A nanobody against lysine--tRNA ligase

The surface our nanobody covers is a patch of helices and loops, where leucine and phenylalanine side chains lie among charged ones. It belongs to lysine--tRNA ligase from a Chloroflexota bacterium, and the sequence here may be just one domain of that enzyme.

Target: MPAEAADLHADQRRFLARLADRVRSAAGAPDSGDDWQSLIFDIARAEDVPPRRAFEAIYLAFLGRPNGPRAGWLLASLDRGFVRERAWEASGWTAAGPPERLPVGG

Starting nanobody: QVQLQESGGGLVQPGGSLRLSCAASGFDASKYEMRWYRQAPGEEREFVAFIIGILGTTNYADSVKGRFTISRDNGKNTLYLQMNSLKPEDTAVYFCVAILGPRRISWGQGTQVTVSS

Computed backbone of the complex, before any changes:
Amino acid sequence: MPAEAADLHADQRRFLARLADRVRSAAGAPDSGDDWQSLIFDIARAEDVPPRRAFEAIYLAFLGRPNGPRAGWLLASLDRGFVRERAWEASGWTAAGPPERLPVGG
Amino acid sequence: QVQLQESGGGLVQPGGSLRLSCAASGFDASKYEMRWYRQAPGEEREFVAFIIGILGTTNYADSVKGRFTISRDNGKNTLYLQMNSLKPEDTAVYFCVAILGPRRISWGQGTQVTVSS
């Protein structure tokens, strides 16, 4: 996970936890980039998180920067299990320290 | 079985170029985050670059921006690092890394790059 995930705020971490939950339990799971985009907006609305902050959360967790390509298409390009696990990991991340540094043999 | 095999390292003069390769097997690298790390003698391992997803979105350490390019071949399940304008400070063992999940990180064996007159 990128070190810049340290910049996530509590509402963004809550958004990412919901994303991870919806990916695991999704009836009618998103397939296209547009389906993923719609899912992002649905979660943002349900969690009362402005869409721009929801997109920023995805970009920080997956790209290590506050911006990026169209978020729904980014997520559609990834393994669903990877998306769920990264979103969940990022949602539990705290300011105490990022786990970005990768150990030898790890 | 997840395996990563680096190649392409060697000795090069300052200002020269090298292309590193990493052949991946046991998973589809295009659906995950793939990274290059490097370790100079006596130093900790240092992030170099990553590429994520089938669209190939990239990120670079500041020290290599504009000189190094991470890329991937969709048909060969192979990760690349094109290194241009090499400096003595780039001398290190370079590692290919696959991020499969928070506790599923796979490392290659490394390939030596030496930049010297």
């Amino acid at each position: 996970m990128p070190a810049e995930a340290a910049d996530l705020h509590a509402d963004q971490r809550r958004f990412l936890a919901r994303l991870a939950d919806r990916v695991r339990s999704a009836a009618g799971a998103p397939d296209s980039g547009d389906d993923w985009q719609s899912l992002i907006f649905d979660i943002a609305r349900a969690e009362d998180v402005p869409p721009r902050r929801a997109f920023e959360a995805i970009y920080l967790a997956f790209l290590g920067r506050p911006n990026g390509p169209r978020a729904g298409w980014l997520l559609a390009s990834l393994d669903r299990g990877f998306v769920r696990e990264r979103a969940w990991e990022a949602s539990g991340w705290t300011a105490a320290g990022p786990p970005e540094r990768l150990p030898v043999g790890g | 079985q997840v395996q990563l095999q680096e190649s392409g390292g060697g000795l090069v003069q300052p200002g020269g170029s090298l292309r590193l390769s990493c052949a991946a097997s046991g998973f589809d690298a295009s659906k995950y985050e793939m990274r290059w790390y490097r370790q100079a003698p006596g130093e900790e391992r240092e992030f170099v670059a990553f590429i994520i997803g089938i669209l190939g979105t990239t990120n670079y350490a500041d020290s290599v921006k504009g000189r190094f390019t991470i890329s991937r071949d969709n048909g060969k399940n192979t990760l690349y690092l094109q290194m241009n304008s090499l400096k003595p400070e780039d001398t290190a063992v370079y590692f290919c890394v696959a991020i499969l999940g928070p506790r599923r990180i796979s490392w290659g064996q490394g390939t030596q790059v030496t930049v010297s007159s």

Numbering runs sequentially along each chain, without an antibody scheme, and residues belong to the nanobody unless assigned to the target. Of the three binding loops, CDR1 initially meets target D79, F82 and R86; CDR2 covers target L63, S77 and L78; and CDR3 reaches target F82 and E85. The framework rests against the loop around target L102.

Every structure and outcome here is computed, with a prediction of the interface deciding each comparison and nothing measured in an assay. Each mutant is made from, and compared with, the current lead, which at first is the starting nanobody.

1. We begin in CDR2 with F50H and L55A, which come out far behind in the prediction. F50 lies against target P2 and L63, while L55 has no consistent partner. The mutant cannot be placed reliably, so the cost of a more polar ring at 50 remains a guess.

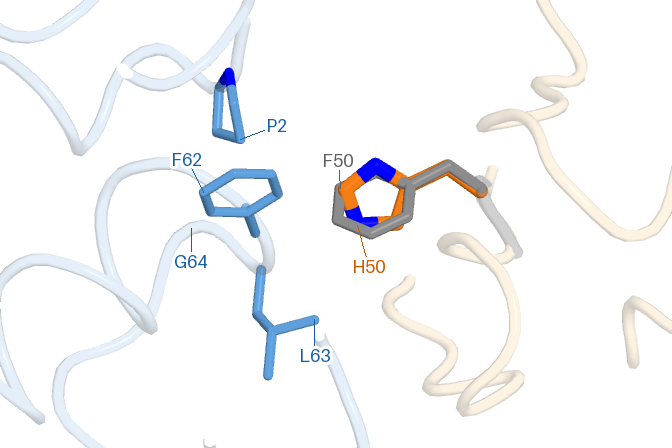
F50H overlaid on the lead's pose near target P2 and L63, with the old side chain gray, the new one orange and target residues blue. Here and below, any dashes link polar atoms that lie close in one sampled model; the discussion ignores those that don't recur across predictions.

2. I54H, alone in CDR2, is predicted to weaken binding greatly. I54 rests on target S77 and hydrogen-bonds to it through its own backbone. A rigid imidazole ring may fit poorly here, though there is no trustworthy mutant structure to confirm that.

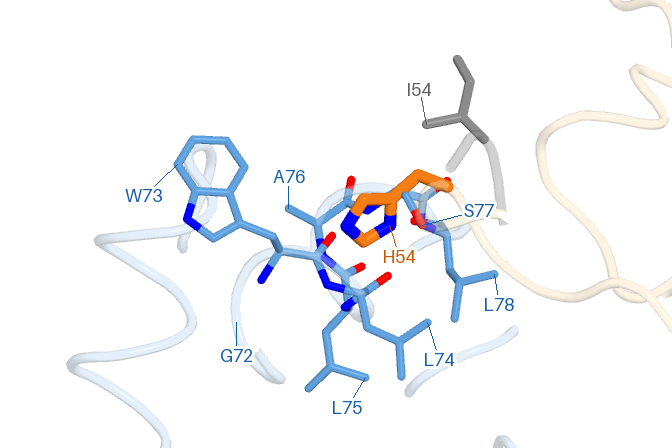
I54H overlaid on the lead's pose, beside target W73 through L78.

3. Pairing K31R in CDR1 with I99V in CDR3 puts the mutant ahead in the prediction. R31 keeps the backbone hydrogen bond with target D79, adds a bond to the backbone of target A76, and leans on target L78. The smaller V99 largely lets go of target F82. Arginine's reach and extra donors plausibly explain the gain, although the mutations arrive together. Both enter the current lead.

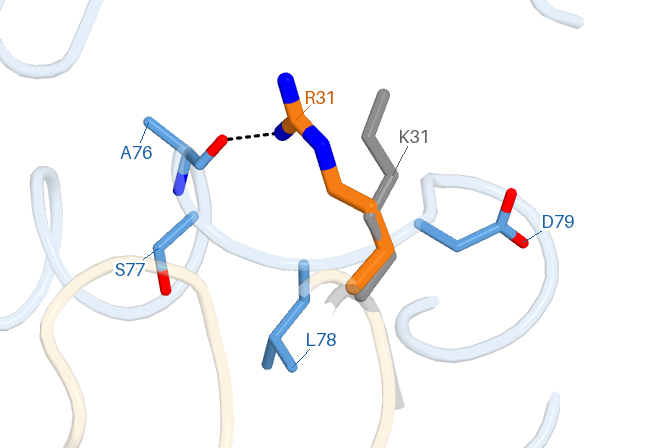
K31R beside target A76, S77, L78 and D79.

4. With L100G and R104S in CDR3, predicted binding weakens sharply. Both original residues only graze target E85, and L100 also brushes target F82, so direct contacts explain little. The mutant has no dependable placement; perhaps these side chains support the loop's shape.

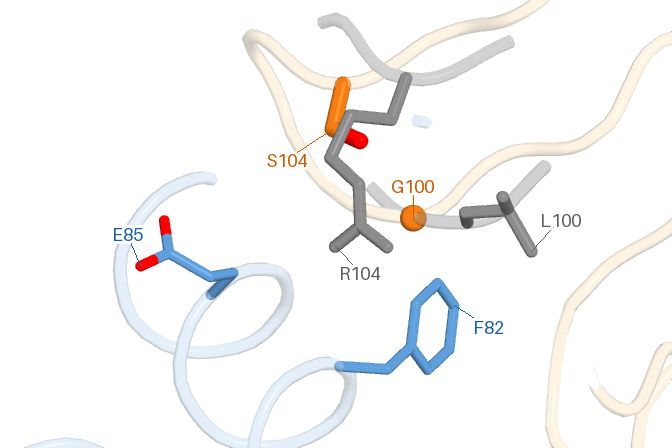
L100G and R104S near target F82 and E85.

5. T57V in CDR2 and P102I in CDR3 are predicted to strengthen binding. V57 keeps threonine's partners, target L63 and P69, offering them a wholly nonpolar side chain. I102 stays against target E85 and E89 and adds a backbone hydrogen bond to that E85, plausibly using the amide hydrogen proline lacks. L55 also gains contact with target L74, and I105 with target P103. We carry both mutations forward.

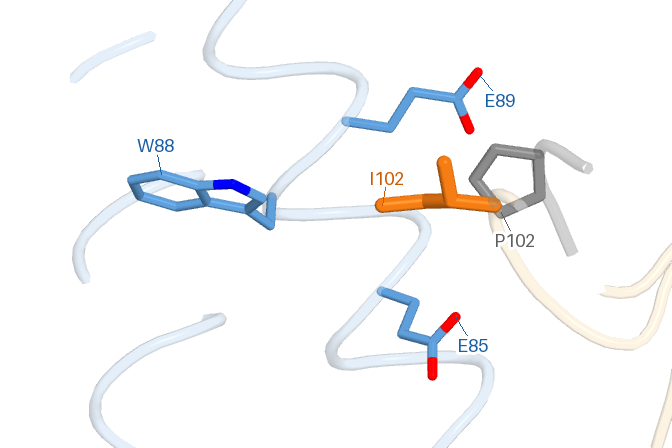
P102I with target E85, W88 and E89.

6. Next come Y32F in CDR1 and G101E in CDR3, and the prediction puts them far behind. F32 still lies on target D79 and F82 but lacks the hydroxyl that bonds to the aspartate. E101 brings a negative charge near that same aspartate, and I102 loses its packing. Either mutation could be costly.

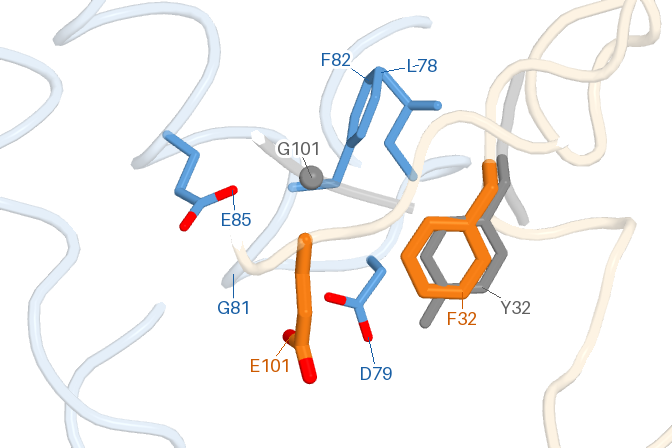
Y32F and G101E around target D79, G81 and F82.

7. E33P in CDR1 weakens predicted binding by a wide margin. Proline still touches target F82, but the salt bridge to target R86 disappears. The nanobody shifts, and T58 loses its backbone bond to target R65. Both the missing charge and proline's constrained backbone may contribute.

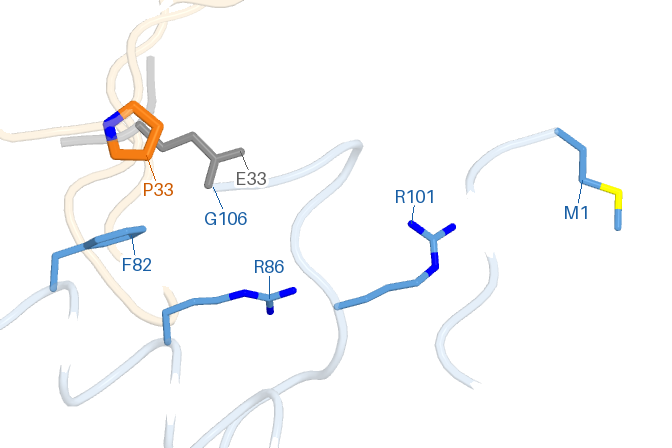
E33P near target F82 and R86.

8. I54S in CDR2 and G101S in CDR3 leave predicted binding about level. S54 keeps the backbone bond with target S77 but gives up packing there. S101 gains a hydrogen bond to target E85, while I102 stops packing against it. Gains and losses may cancel, and the current lead stays.

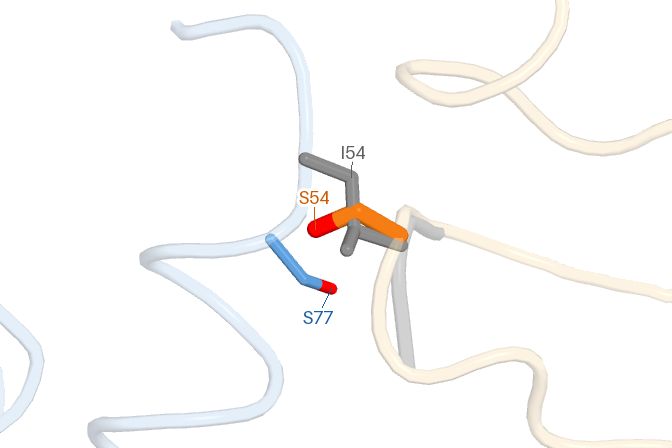
I54S beside target S77.

9. The mutant carrying Y32N in CDR1 and I105W in CDR3 falls far behind in the prediction. The short asparagine loses tyrosine's hydrogen bond to target D79 and most of its contact with target F82. Tryptophan, despite its size, leaves target P103 and merely brushes target M1. Two sites loosen at once.

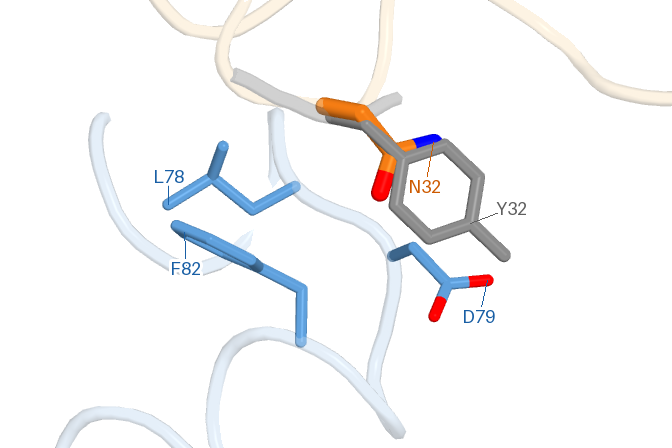
Y32N with target L78, D79 and F82.

10. I52T in CDR2 and I102F in CDR3 are predicted to weaken binding severely. I52 sits against target L78 and F82, a greasy spot that threonine may suit poorly. Phenylalanine might also crowd target E85 and E89. Without a credible pose, both ideas remain conjecture.

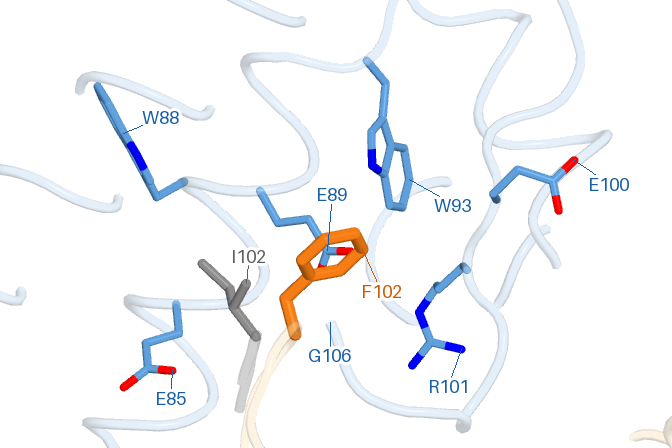
I102F overlaid on the lead's pose, near target E85, W88 and E89.

11. Within CDR2, I52G and I54L together come out far behind in the prediction, with no reliable placement. Glycine removes the side chain that meets target L78 and F82. That looks more disruptive than exchanging isoleucine for leucine beside target S77, but this pair cannot separate the two.

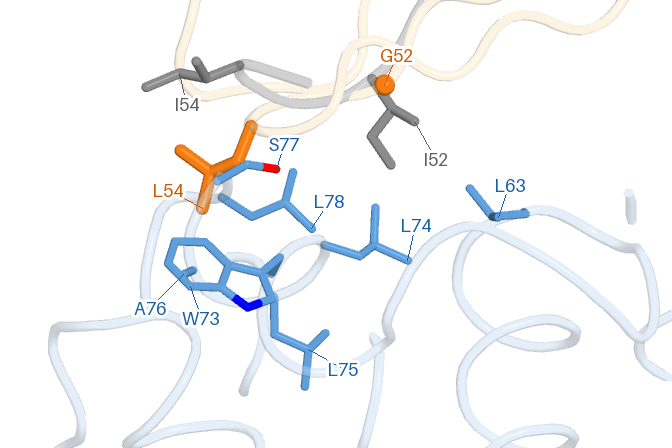
I52G and I54L overlaid on the lead's pose, near target L63, S77 and L78.

12. For S30D in CDR1 with G101P in CDR3, the prediction is much weaker binding. Residue 30 hardly reaches target S77 either way. P101 settles against target G81 and F82, but R31, L55 and I102 lose packing on target L78, L74 and E85, respectively. Proline may reshape CDR3 at the expense of other contacts.

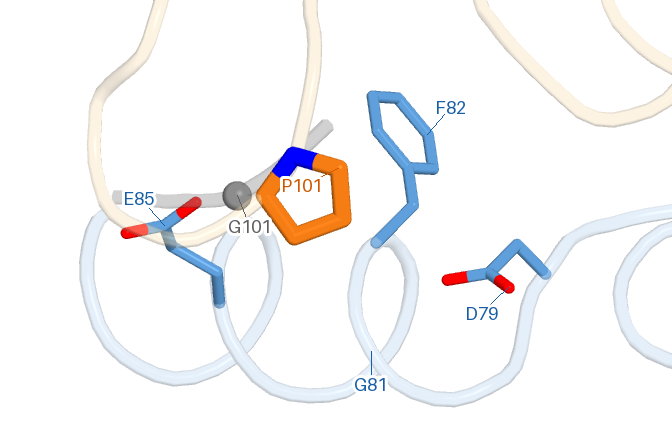
G101P beside target G81, F82 and E85.

13. F50R and I54L, both in CDR2, make little difference in the prediction. R50 only skims target L63, but I52 and N59 pick up contacts with that leucine, perhaps compensating. L54 preserves isoleucine's contacts with target S77, which points toward I52G as the trouble in mutant 11. Neither mutation is kept.

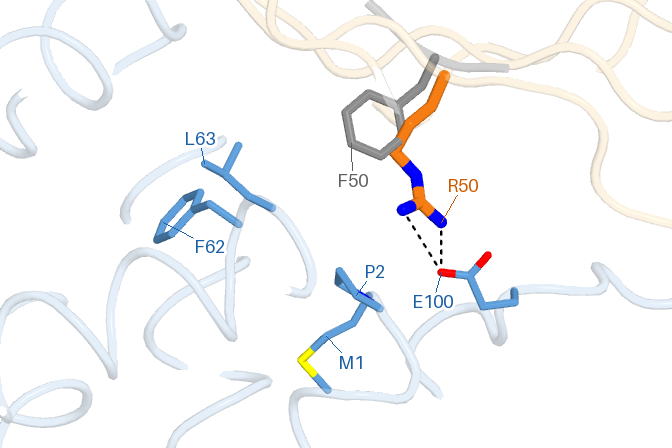
F50R near target P2, F62 and L63.

14. V99I restores the original CDR3 residue, and predicted binding is essentially unchanged. Isoleucine reaches target F82 and L102, yet the added contact brings no clear benefit, so V99 stays. This suggests that K31R supplies the gain in mutant 3.

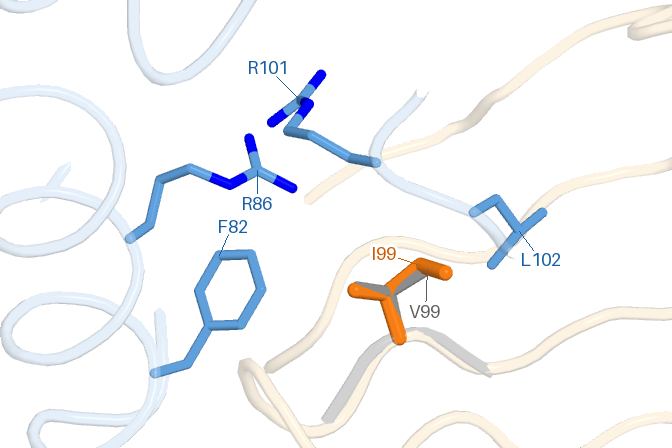
V99I with target F82, R86 and L102.

15. G53N and N59G in CDR2 bring a large drop in predicted binding. G53 has only glancing contact with target S77 and L78, as does N59 with target L63 and R65. Those contacts do not explain the result, and the mutant's position is uncertain. Removing one glycine and adding another may alter the loop's conformation.

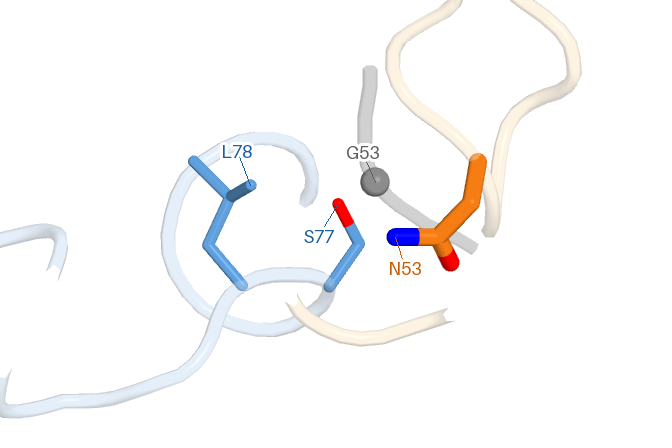
G53N overlaid on the lead's pose, beside target S77 and L78.

16. I54K, alone in CDR2, comes out ahead in the prediction. Lysine retains both the backbone bond and the packing at target S77, with no new salt bridge. Elsewhere, R31 gains a bond to the backbone of target L78, while I105 leaves target P103. These small changes do not clearly account for the gain. K54 joins the current lead.

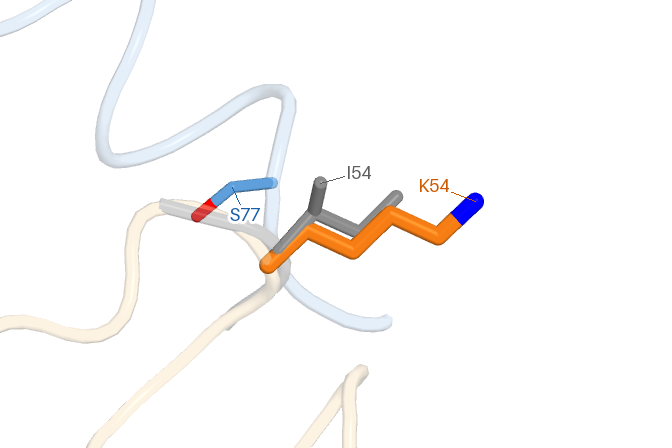
I54K beside target S77.

17. S30A in CDR1 and G101L in CDR3 are predicted to weaken binding. Residue 30 remains at the fringe of target S77, while L101 now presses on target E85. Placing hydrocarbon against a carboxylate may be unfavorable, but the contacts give no firm explanation.

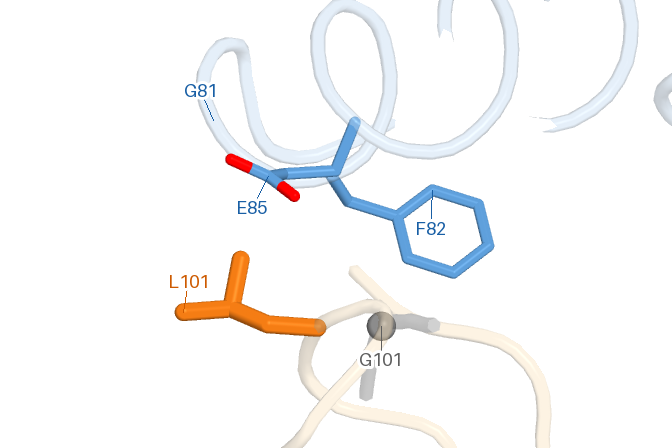
G101L near target G81, F82 and E85.

18. In CDR1, R31K and Y32G land far behind in the prediction. Lysine keeps the backbone bond with target D79 but loses arginine's bonds to target A76 and L78. Glycine removes the ring that covers target D79 and F82, along with its hydrogen bond. Both losses probably matter.

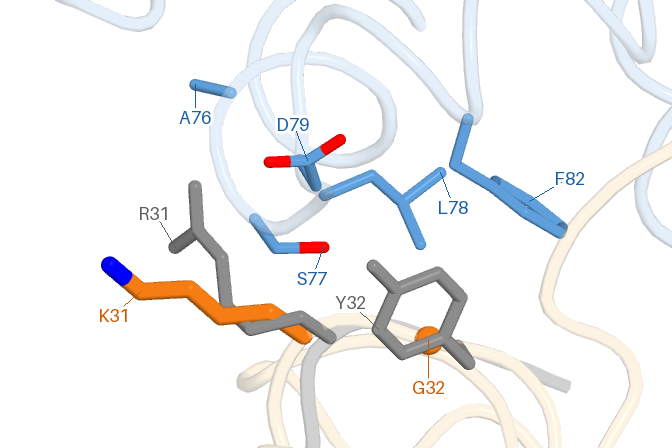
R31K and Y32G with target A76, L78, D79 and F82.

19. With F50H and V57Y in CDR2, the mutant comes out behind in the prediction. H50 still meets target L63, and Y57 adds target L74 to valine's partners. However, R31 loses packing on target L78, and L55 on target P69, so the larger tyrosine may be nudging the loops out of place. Its effect cannot be separated from histidine's.

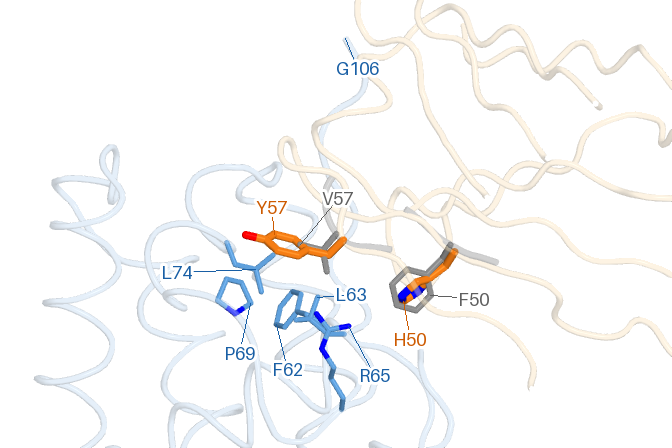
F50H and V57Y near target L63, P69 and L74.

The best design overall is mutant 16, carrying K31R, I54K, T57V, I99V and P102I. It comes out far ahead of the start in the prediction, and its interface is modelled with confidence.

Final nanobody: QVQLQESGGGLVQPGGSLRLSCAASGFDASRYEMRWYRQAPGEEREFVAFIIGKLGVTNYADSVKGRFTISRDNGKNTLYLQMNSLKPEDTAVYFCVAVLGIRRISWGQGTQVTVSS

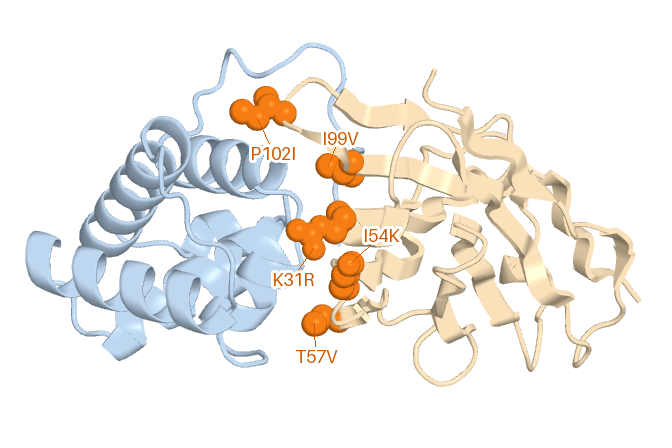
The final complex, with the target pale blue, the nanobody pale orange and side chains that differ from the start as orange spheres.

So what does this target want? In CDR1, the predictions favor arginine at 31 to bond with the backbone of target A76 and L78, tyrosine at 32 to engage target D79 and F82, and glutamate at 33 to pair with target R86.

In CDR2, they favor nonpolar side chains over the target's hydrophobic patch: I52 on target L78 and F82, with L55 and a compact V57 around target P69. F50 covers target L63, though arginine is tolerated there in one pairing. Position 54 bonds through its backbone to target S77. Lysine does best there, serine and leucine appear in mutants that hold level, and histidine fares badly in the starting design.

In CDR3, the favored design has isoleucine at 102, offering both packing and a backbone bond to target E85, while 99 accepts valine or isoleucine. Framework Y37 and W107 cover target L102 and P103, although no mutation tests them.

The predictions argue against proline at 33 and, more tentatively because the evidence comes from pairs, against stripping the hydroxyl or ring from 32, shrinking 52, or putting glutamate, proline or leucine at 101. They favor keeping the CDR1 hydrogen bonds and the hydrophobic contacts of CDR2 intact over simply adding bulk.